# A minibinder against a bacterial calcineurin-like phosphoesterase

The target is a bacterial protein containing a calcineurin-like phosphoesterase domain.

Target sequence: MKILAIADEESKSLWEFYDRSKLEDVELIISCGDLDPHYLSFLTTLSSVPVLYVHGNHDGKYDRVPPDGCICIEDQIYVHNGIRILGLGGSMRYNAGKHQYTEWQMKQRVAKLRFQIFRKRGFDILVTHAPAYQLNDGRDLTHQGFQVFRNLIEKYKPKYFLHGHVHLSYGGNHKRYDKYQNTHIINAFEKCMFEFEAENPKDSLSGF

The binder is a helical miniprotein of 76 residues.

Starting sequence: QRLSAREIKIIIRQIDFISYRLEKENKGKIKSVEEFKKELKRKVRRYTESVPDEDLDALVDAYVAKEMRKRRRRRQ

Modelled complex:
């Protein structure tokens, strides 16, 4: 399954310099947040694939102007073609703004999901806005990752962890690709295409 | 040759995003509503090649008229 992950900055290659080959064989689009809701709705016009999203810390206007035609996956395990996708948006709290959480508040969100995670027998992809603690995160409070996301990765061992929030730039020290234990980590800044392959199709998508 | 409701909805989403980007990146190059409409149509055309020019013009005109009414109401 070819997946397009996006976050933080609208890609001109997907709107201004678009051609039809750029979304060829894409089966799912996942937004890790901090993108204009009109951009997400626009992407639904380029292909018939689902557009899933979580919120970034700058997405307060989504409450009034949700991205039309897109699917919010906050606080749920969304299943697409047998792939289990857990959504947990927001960043570490640095002011009174929306979609910001203390570590404790994020732990409470995760605790409320324990029965859903149990019923689904885990998840295959973790989708967040903020990174996980010390897994390609920033040193400053705004870009510090959540410890509870690291704990989720260690306990449930999803195949992929997708996040944004940490902007990739020329000369920056942050990576687009990383790996922690057996989990592939992707910083979805702007856009990133990757292939999700089930380890054994006959043994189901439930048991990594 | 009539556009379906679904086709109109798709085109409106395309117009809406391109309009947003065009305003954000304008840098003073577009000085009139009519020039804005022309540039908006030009940029949206690549996603609407099968749409007759008359229909696209009508959709762009209606969109811009609606947005101008919204902005006037916010200032009052």
């Amino acid at each position: 399954m070819k997946i397009l992950a996006i976050a933080d900055e609208e890609s001109k290659s997907l709107w201004e310099f678009y051609d039809r080959s750029k979304l060829e064989d894409v089966e799912l689009i996942i937004s890790c947040g901090d993108l204009d809701p009109h951009y997400l709705s626009f992407l639904t016009t380029l292909s018939s694939v689902p557009v899933l999203y979580v919120h970034g810390n700058h997405d307060g206007k989504y409450d009034r102007v949700p991205p039309d035609g897109c699917i919010c996956i906050e606080d749920q395990i969304y299943v697409h073609n047998g792939i289990r996708i857990l959504g947990l948006g927001g960043s570490m709290r640095y002011n009174a703004g929306k979609h910001q959480y203390t570590e404790w508040q994020m732990k409470q969100r995760v605790a409320k999901l324990r029965f859903q995670i149990f019923r689904k027998r885990g998840f295959d992809i973790l989708v967040t806005h903020a990174p996980a603690y010390q897994l390609n995160d920033g040193r400053d409070l705004t870009h510090q990752g959540f410890q509870v996301f690291r704990n989720l990765i260690e306990k449930y061992k999803p195949k992929y962890f997708l996040h944004g929030h940490v902007h990739l730039s020329y000369g920056g020290n942050h990576k687009r690709y990383d790996k922690y234990q057996n989990t592939h980590i992707i910083n979805a800044f702007e856009k990133c295409m990757f292939e999700f392959e089930a380890e054994n199709p006959k043994d189901s998508l439930s048991g990594f | 040759q009539r556009l379906s409701a679904r086709e109109i909805k798709i085109i409106i989403r395309q117009i809406d995003f391109i309009s947003y980007r065009l305003e954000k990146e304008n840098k003073g190059k577009i000085k009139s509503v009519e020039e804005f409409k022309k540039e908006l149509k030009r940029k949206v055309r690549r996603y609407t090649e099968s749409v007759p020019d008359e229909d696209l013009d009508a959709l762009v005109d209606a969109y811009v008229a609606k947005e101008m009414r919204k902005r006037r109401r916010r200032r009052q």

The target site combines aromatic and aliphatic residues (W15, Y18, Y39, F42, L46) with polar ones (H38, S41, T44, T45) and acidic ones (E10, E16, D36, D68). The binder meets it with helices 1 and 2. All structures and outcomes here are inferred from a model of the complex, and none is measured.

## The flanks of helix 1 and the face of helix 2

The first design makes K9M and E25Q in helix 1, and is predicted to lose affinity for the target. Binder K9 only grazes target D68, while E25 lies against target W15, near the like-charged E16. The model cannot place the variant reliably, so contacts do not explain the loss. Both replacements are dropped.

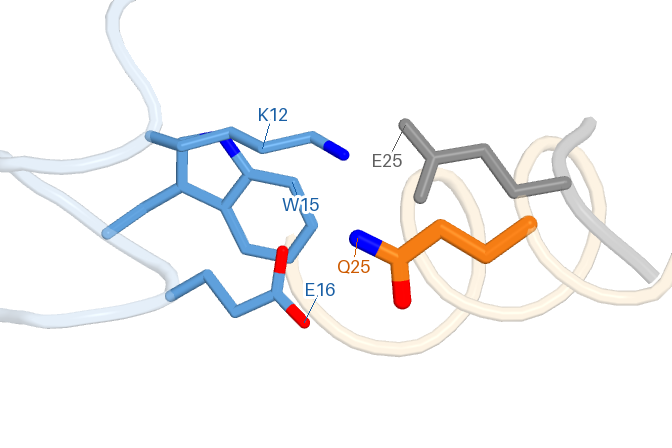
E25Q laid onto the earlier pose, with the old side chain gray, the new one orange, and target K12, W15 and E16 blue. Each close-up shows one of several predicted models, with close polar atoms joined by dashes; the description keeps to bonds found in a majority of the models.

R13Y in helix 1 with Y47I in helix 2, against the best design so far: roughly a tie in predicted binding. Binder R13 gives up a salt bridge to target D68 and a hydrogen bond to T44, but the tyrosine hydrogen-bonds to the target's H38 backbone and lies on S41 and F42. Binder I47 keeps only target F42 among its former partners. Gains and losses may cancel, and neither replacement is kept.

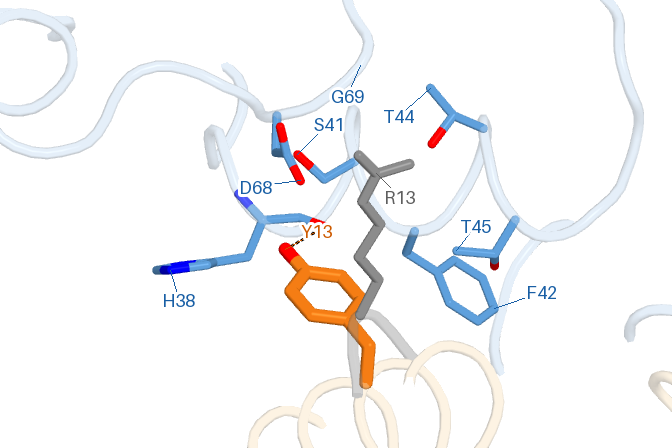
R13Y with target H38, S41, F42, T44, T45, D68 and G69.

With R46P in helix 2, the binder is expected to bind less strongly than the best design so far. The arginine's hydrogen bond to the target's E16 backbone gives way to proline resting on target Y18, and binder K43 loses its salt bridge to E16. Proline cannot donate that hydrogen bond and may also distort the helix. R46 stays.

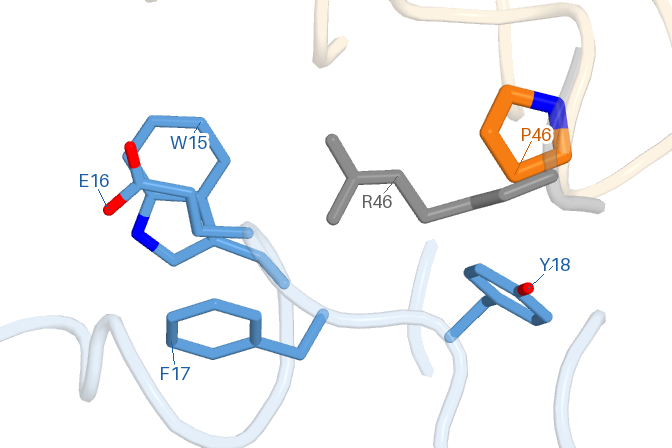
R46P with target W15, E16, F17 and Y18.

The model suggests that R21I in helix 1 with Y47F in helix 2 leaves affinity higher than before. Binder I21 still touches target W15 but forfeits the salt bridge to E10. Binder F47 trades a hydrogen bond to the target's W15 backbone for packing against that residue, and keeps Y18, F42 and L46. Nonpolar side chains plausibly suit this aromatic patch, though neither replacement is isolated. This becomes the best design so far.

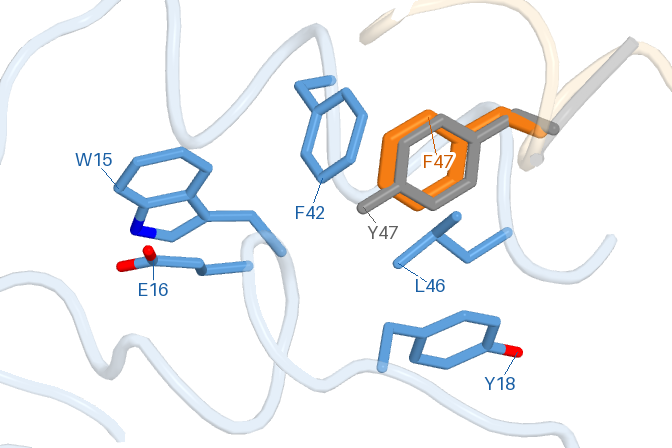
Y47F with target W15, E16, Y18, F42 and L46.

## The middle of helix 1 and its neighbors

For this binder, F17M is predicted to hinder binding greatly. Binder F17 sits midway along helix 1, among target W15, H38, Y39 and F42. With methionine, no dependable pose emerges. A flexible chain may be a poor substitute for a flat ring among these aromatics, and the replacement is dropped.

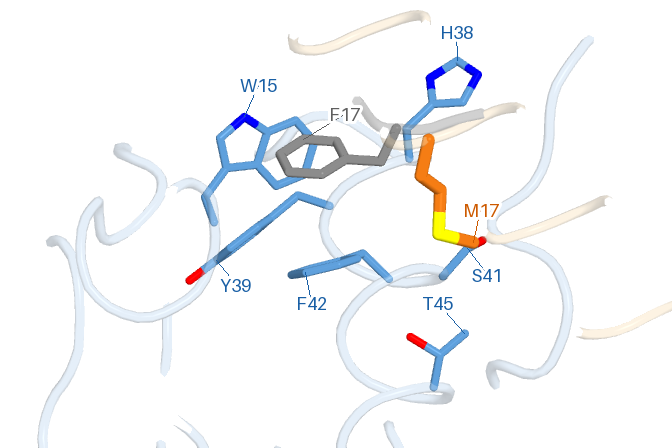
F17M with target W15, H38, Y39, S41, F42 and T45.

The F17L variant is expected to lose much of its affinity. Again the model finds no convincing placement. Leucine is hydrophobic but has no ring, which suggests that hydrophobicity alone does not satisfy the surface around target W15 and F42. Binder F17 stays.

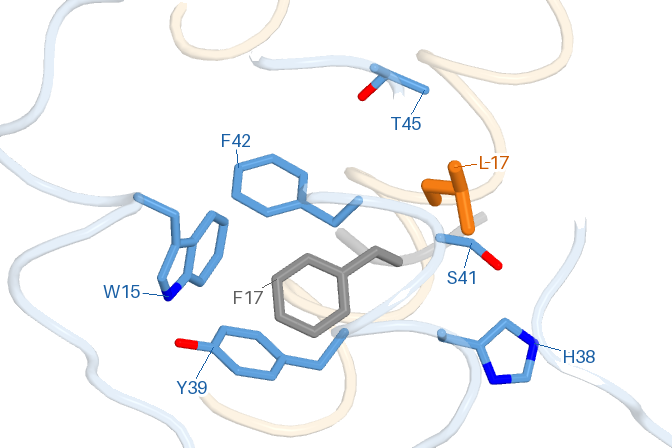
F17L with target W15, H38, Y39, S41, F42 and T45.

I10V and Y20F in helix 1 with R46A in helix 2, against the best design so far: the predicted advantage goes to the existing design. Binder V10 still touches target T45, but F20 lacks the hydroxyl that hydrogen-bonds to target D36. Binder A46 loses the hydrogen bonds to the target backbone at E16 and Y18. Either polar loss could be responsible, and all three replacements are dropped.

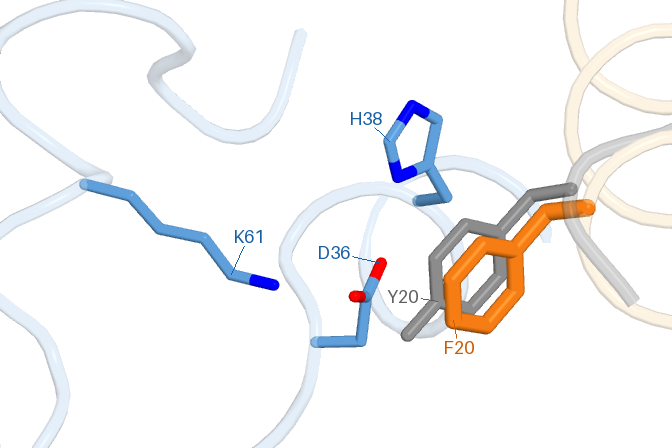
Y20F with target D36, H38 and K61.

A design combining R13Y and F17Y in helix 1 with F47Y in helix 2 is modelled to bind far less strongly. It removes the charge that pairs with target D68 and adds hydroxyls to both rings that lie on target W15 and F42. Without a trustworthy pose, the loss cannot be assigned to any one replacement. None is kept.

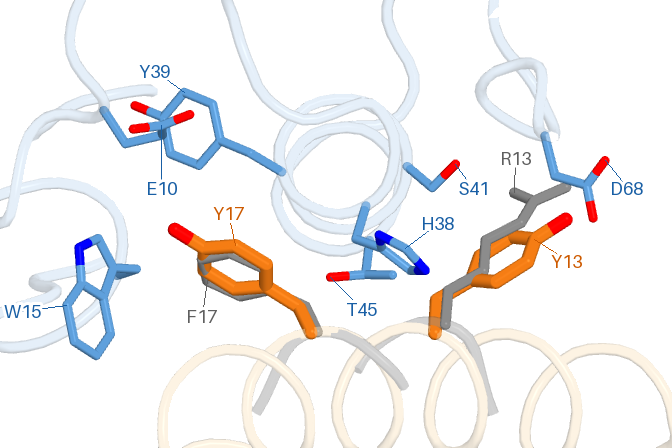
R13Y and F17Y with target E10, W15, H38, Y39, S41, T45 and D68.

The model suggests that I10L with F17Y, both in helix 1, leaves affinity lower than before. Binder L10 still meets target T45, and Y17 retains target W15, H38, Y39 and F42. The unchanged partners offer no explanation, and the pair is set aside.

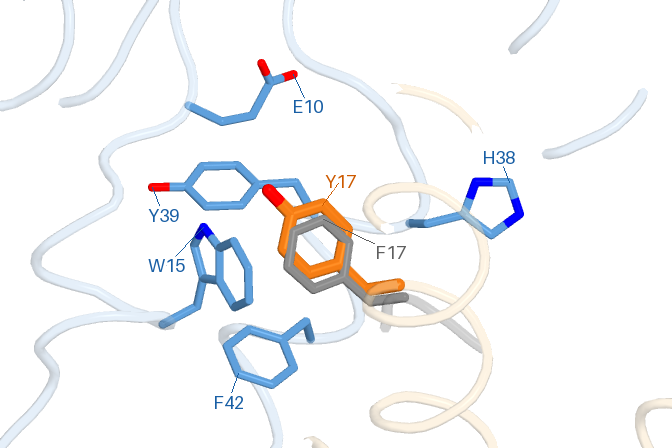
F17Y with target E10, W15, H38, Y39 and F42.

For this binder, I10Q is predicted to be about neutral. Glutamine rests on target T45 as isoleucine does, so this spot early in helix 1 seems not to require a hydrophobic side chain. Binder I10 stays.

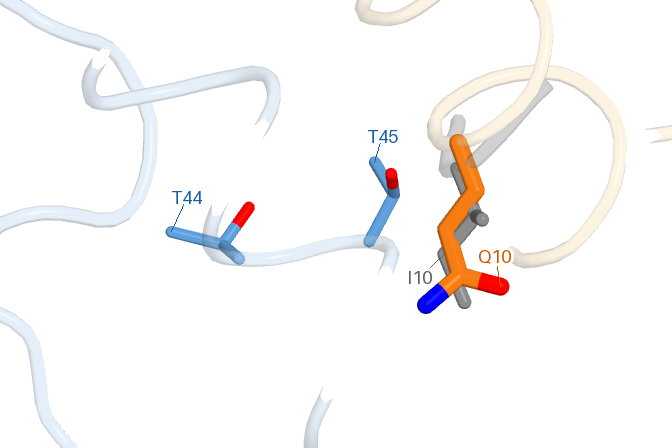
I10Q with target T44 and T45.

The variant with F17Y alone is predicted to lose affinity. The ring keeps its partners, and binder D16 even regains a hydrogen bond to target H38, so contacts do not account for the result. The hydroxyl may be awkward to accommodate among the target's aromatics. This replacement could suffice to explain the loss seen alongside I10L, and it is dropped.

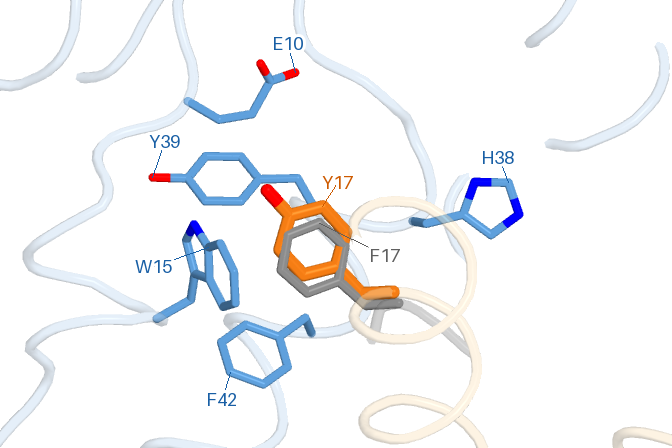
F17Y with target E10, W15, H38, Y39 and F42.

## Helix 1 opposite target H38, D36 and E10

D16T against the best design so far: the predicted advantage goes to the variant. Both side chains lie against target H38, so contacts alone do not explain the gain. Removing a negative charge may help on a site that includes acidic residues such as target D36. T16 is carried forward.

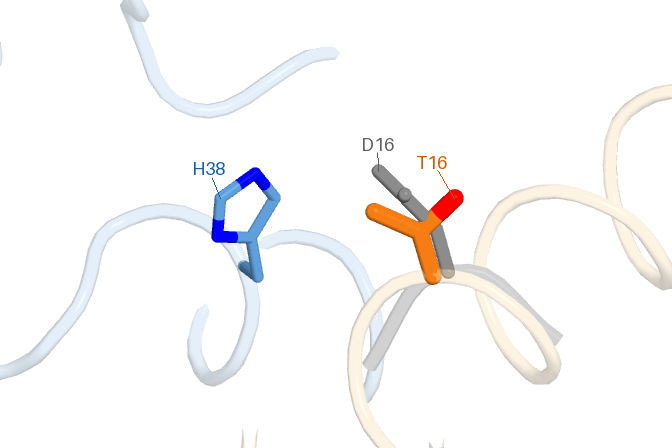
D16T with target H38.

With Y20R and I21K in helix 1 and E54A in helix 3, the binder is expected to bind more strongly than the best design so far. Binder R20 forms a salt bridge to target D36 and reaches H38, despite the like-charged target K61 nearby. Binder K21 keeps target W15 and restores the salt bridge to E10. Position 54 has no stable target contact before or after. The new charge pairs are the likeliest cause, though no replacement is tested alone. All three are carried forward.

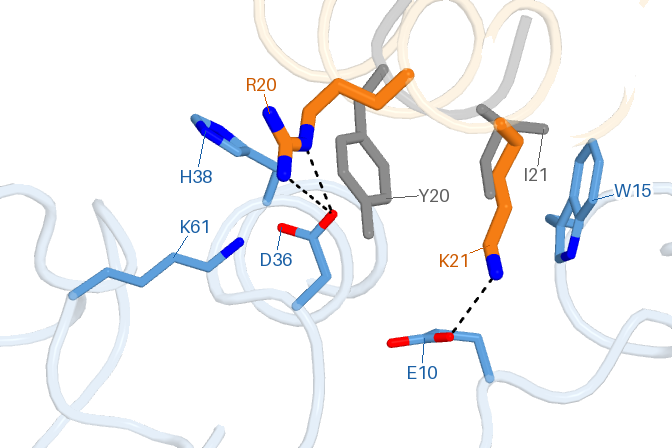
Y20R and I21K with target E10, W15, D36, H38 and K61.

## The scaffold and the contact face of helix 1

The model suggests that M68A in helix 3 leaves affinity about where it was. Neither side chain makes lasting contact with the target, which fits the outcome. Binder M68 stays.

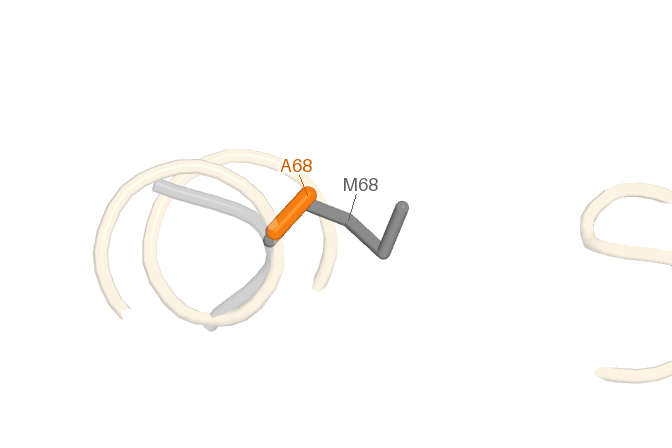
M68A, with no target residue close enough to draw.

For this binder, K38R in helix 2 with D57S in helix 3 is predicted to make little difference to binding. Neither position engages the target consistently, before or after, and the pair is not adopted.

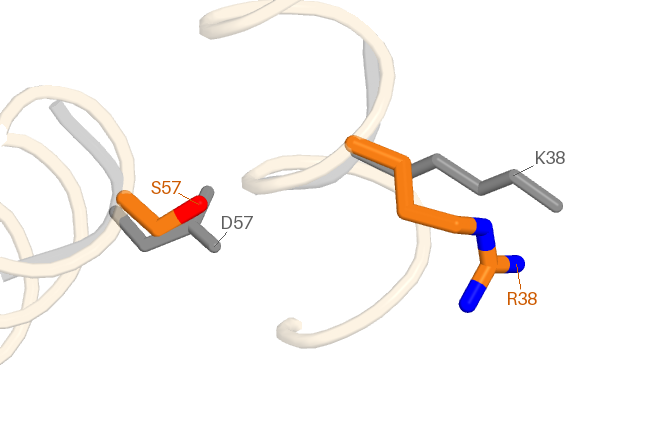
K38R and D57S, with no target residue close enough to draw.

The variant with F17R and E25N in helix 1 is predicted to lose much of its affinity. In the best design so far, binder F17 lies on target E10 and the aromatic cluster, while E25 touches target W15 and forms a salt bridge to K12. The variant has no reliable pose. Exchanging the ring for a charge probably hurts, but E25N may contribute. Both are dropped.

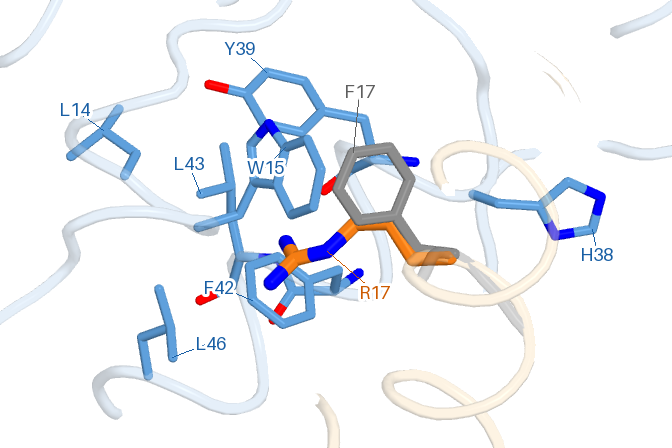
F17R laid onto the earlier pose, with target L14, W15, H38, Y39, F42, L43 and L46.

## What the target asks of a binder

The best design overall differs from the start by D16T, Y20R, R21K, Y47F and E54A. It is predicted to bind far better than the start, with a confidently modelled interface.

Final sequence: QRLSAREIKIIIRQITFISRKLEKENKGKIKSVEEFKKELKRKVRRFTESVPDADLDALVDAYVAKEMRKRRRRRQ

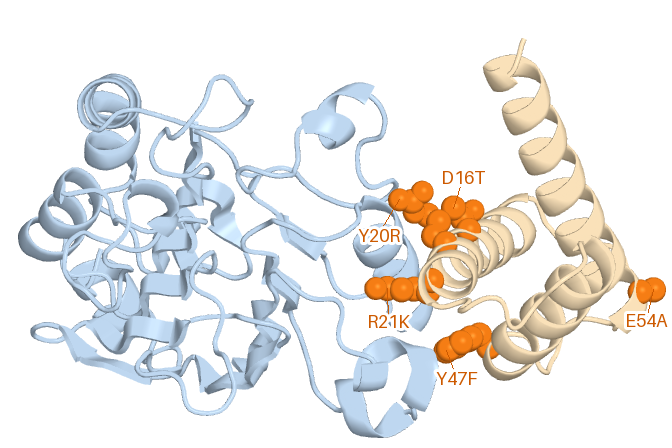
The final complex, with the target pale blue, the binder pale orange, and side chains that differ from the start as orange spheres.

The predictions favor an aromatic center with complementary charges around it. Binder position 17 does best as phenylalanine among target W15, H38, Y39 and F42, and F47 covers the adjoining patch out to target Y18 and L46. Basic residues at binder positions 20 and 21 pair with target D36 and E10, although their support comes from a combined change. Facing target H38, binder position 16 favors threonine over aspartate.

Binder R46 supplies hydrogen bonds to the target backbone, R13 pairs with target D68, and Q14 hydrogen-bonds to target T45. Binder position 10 tolerates glutamine, and the changes tried at positions 38, 57 and 68 matter little.

The predictions argue against methionine, leucine or tyrosine at binder position 17, and against proline at 46. Arginine at 17, alanine at 46 and amides in place of binder E25 also call for caution, though each appears only alongside other replacements.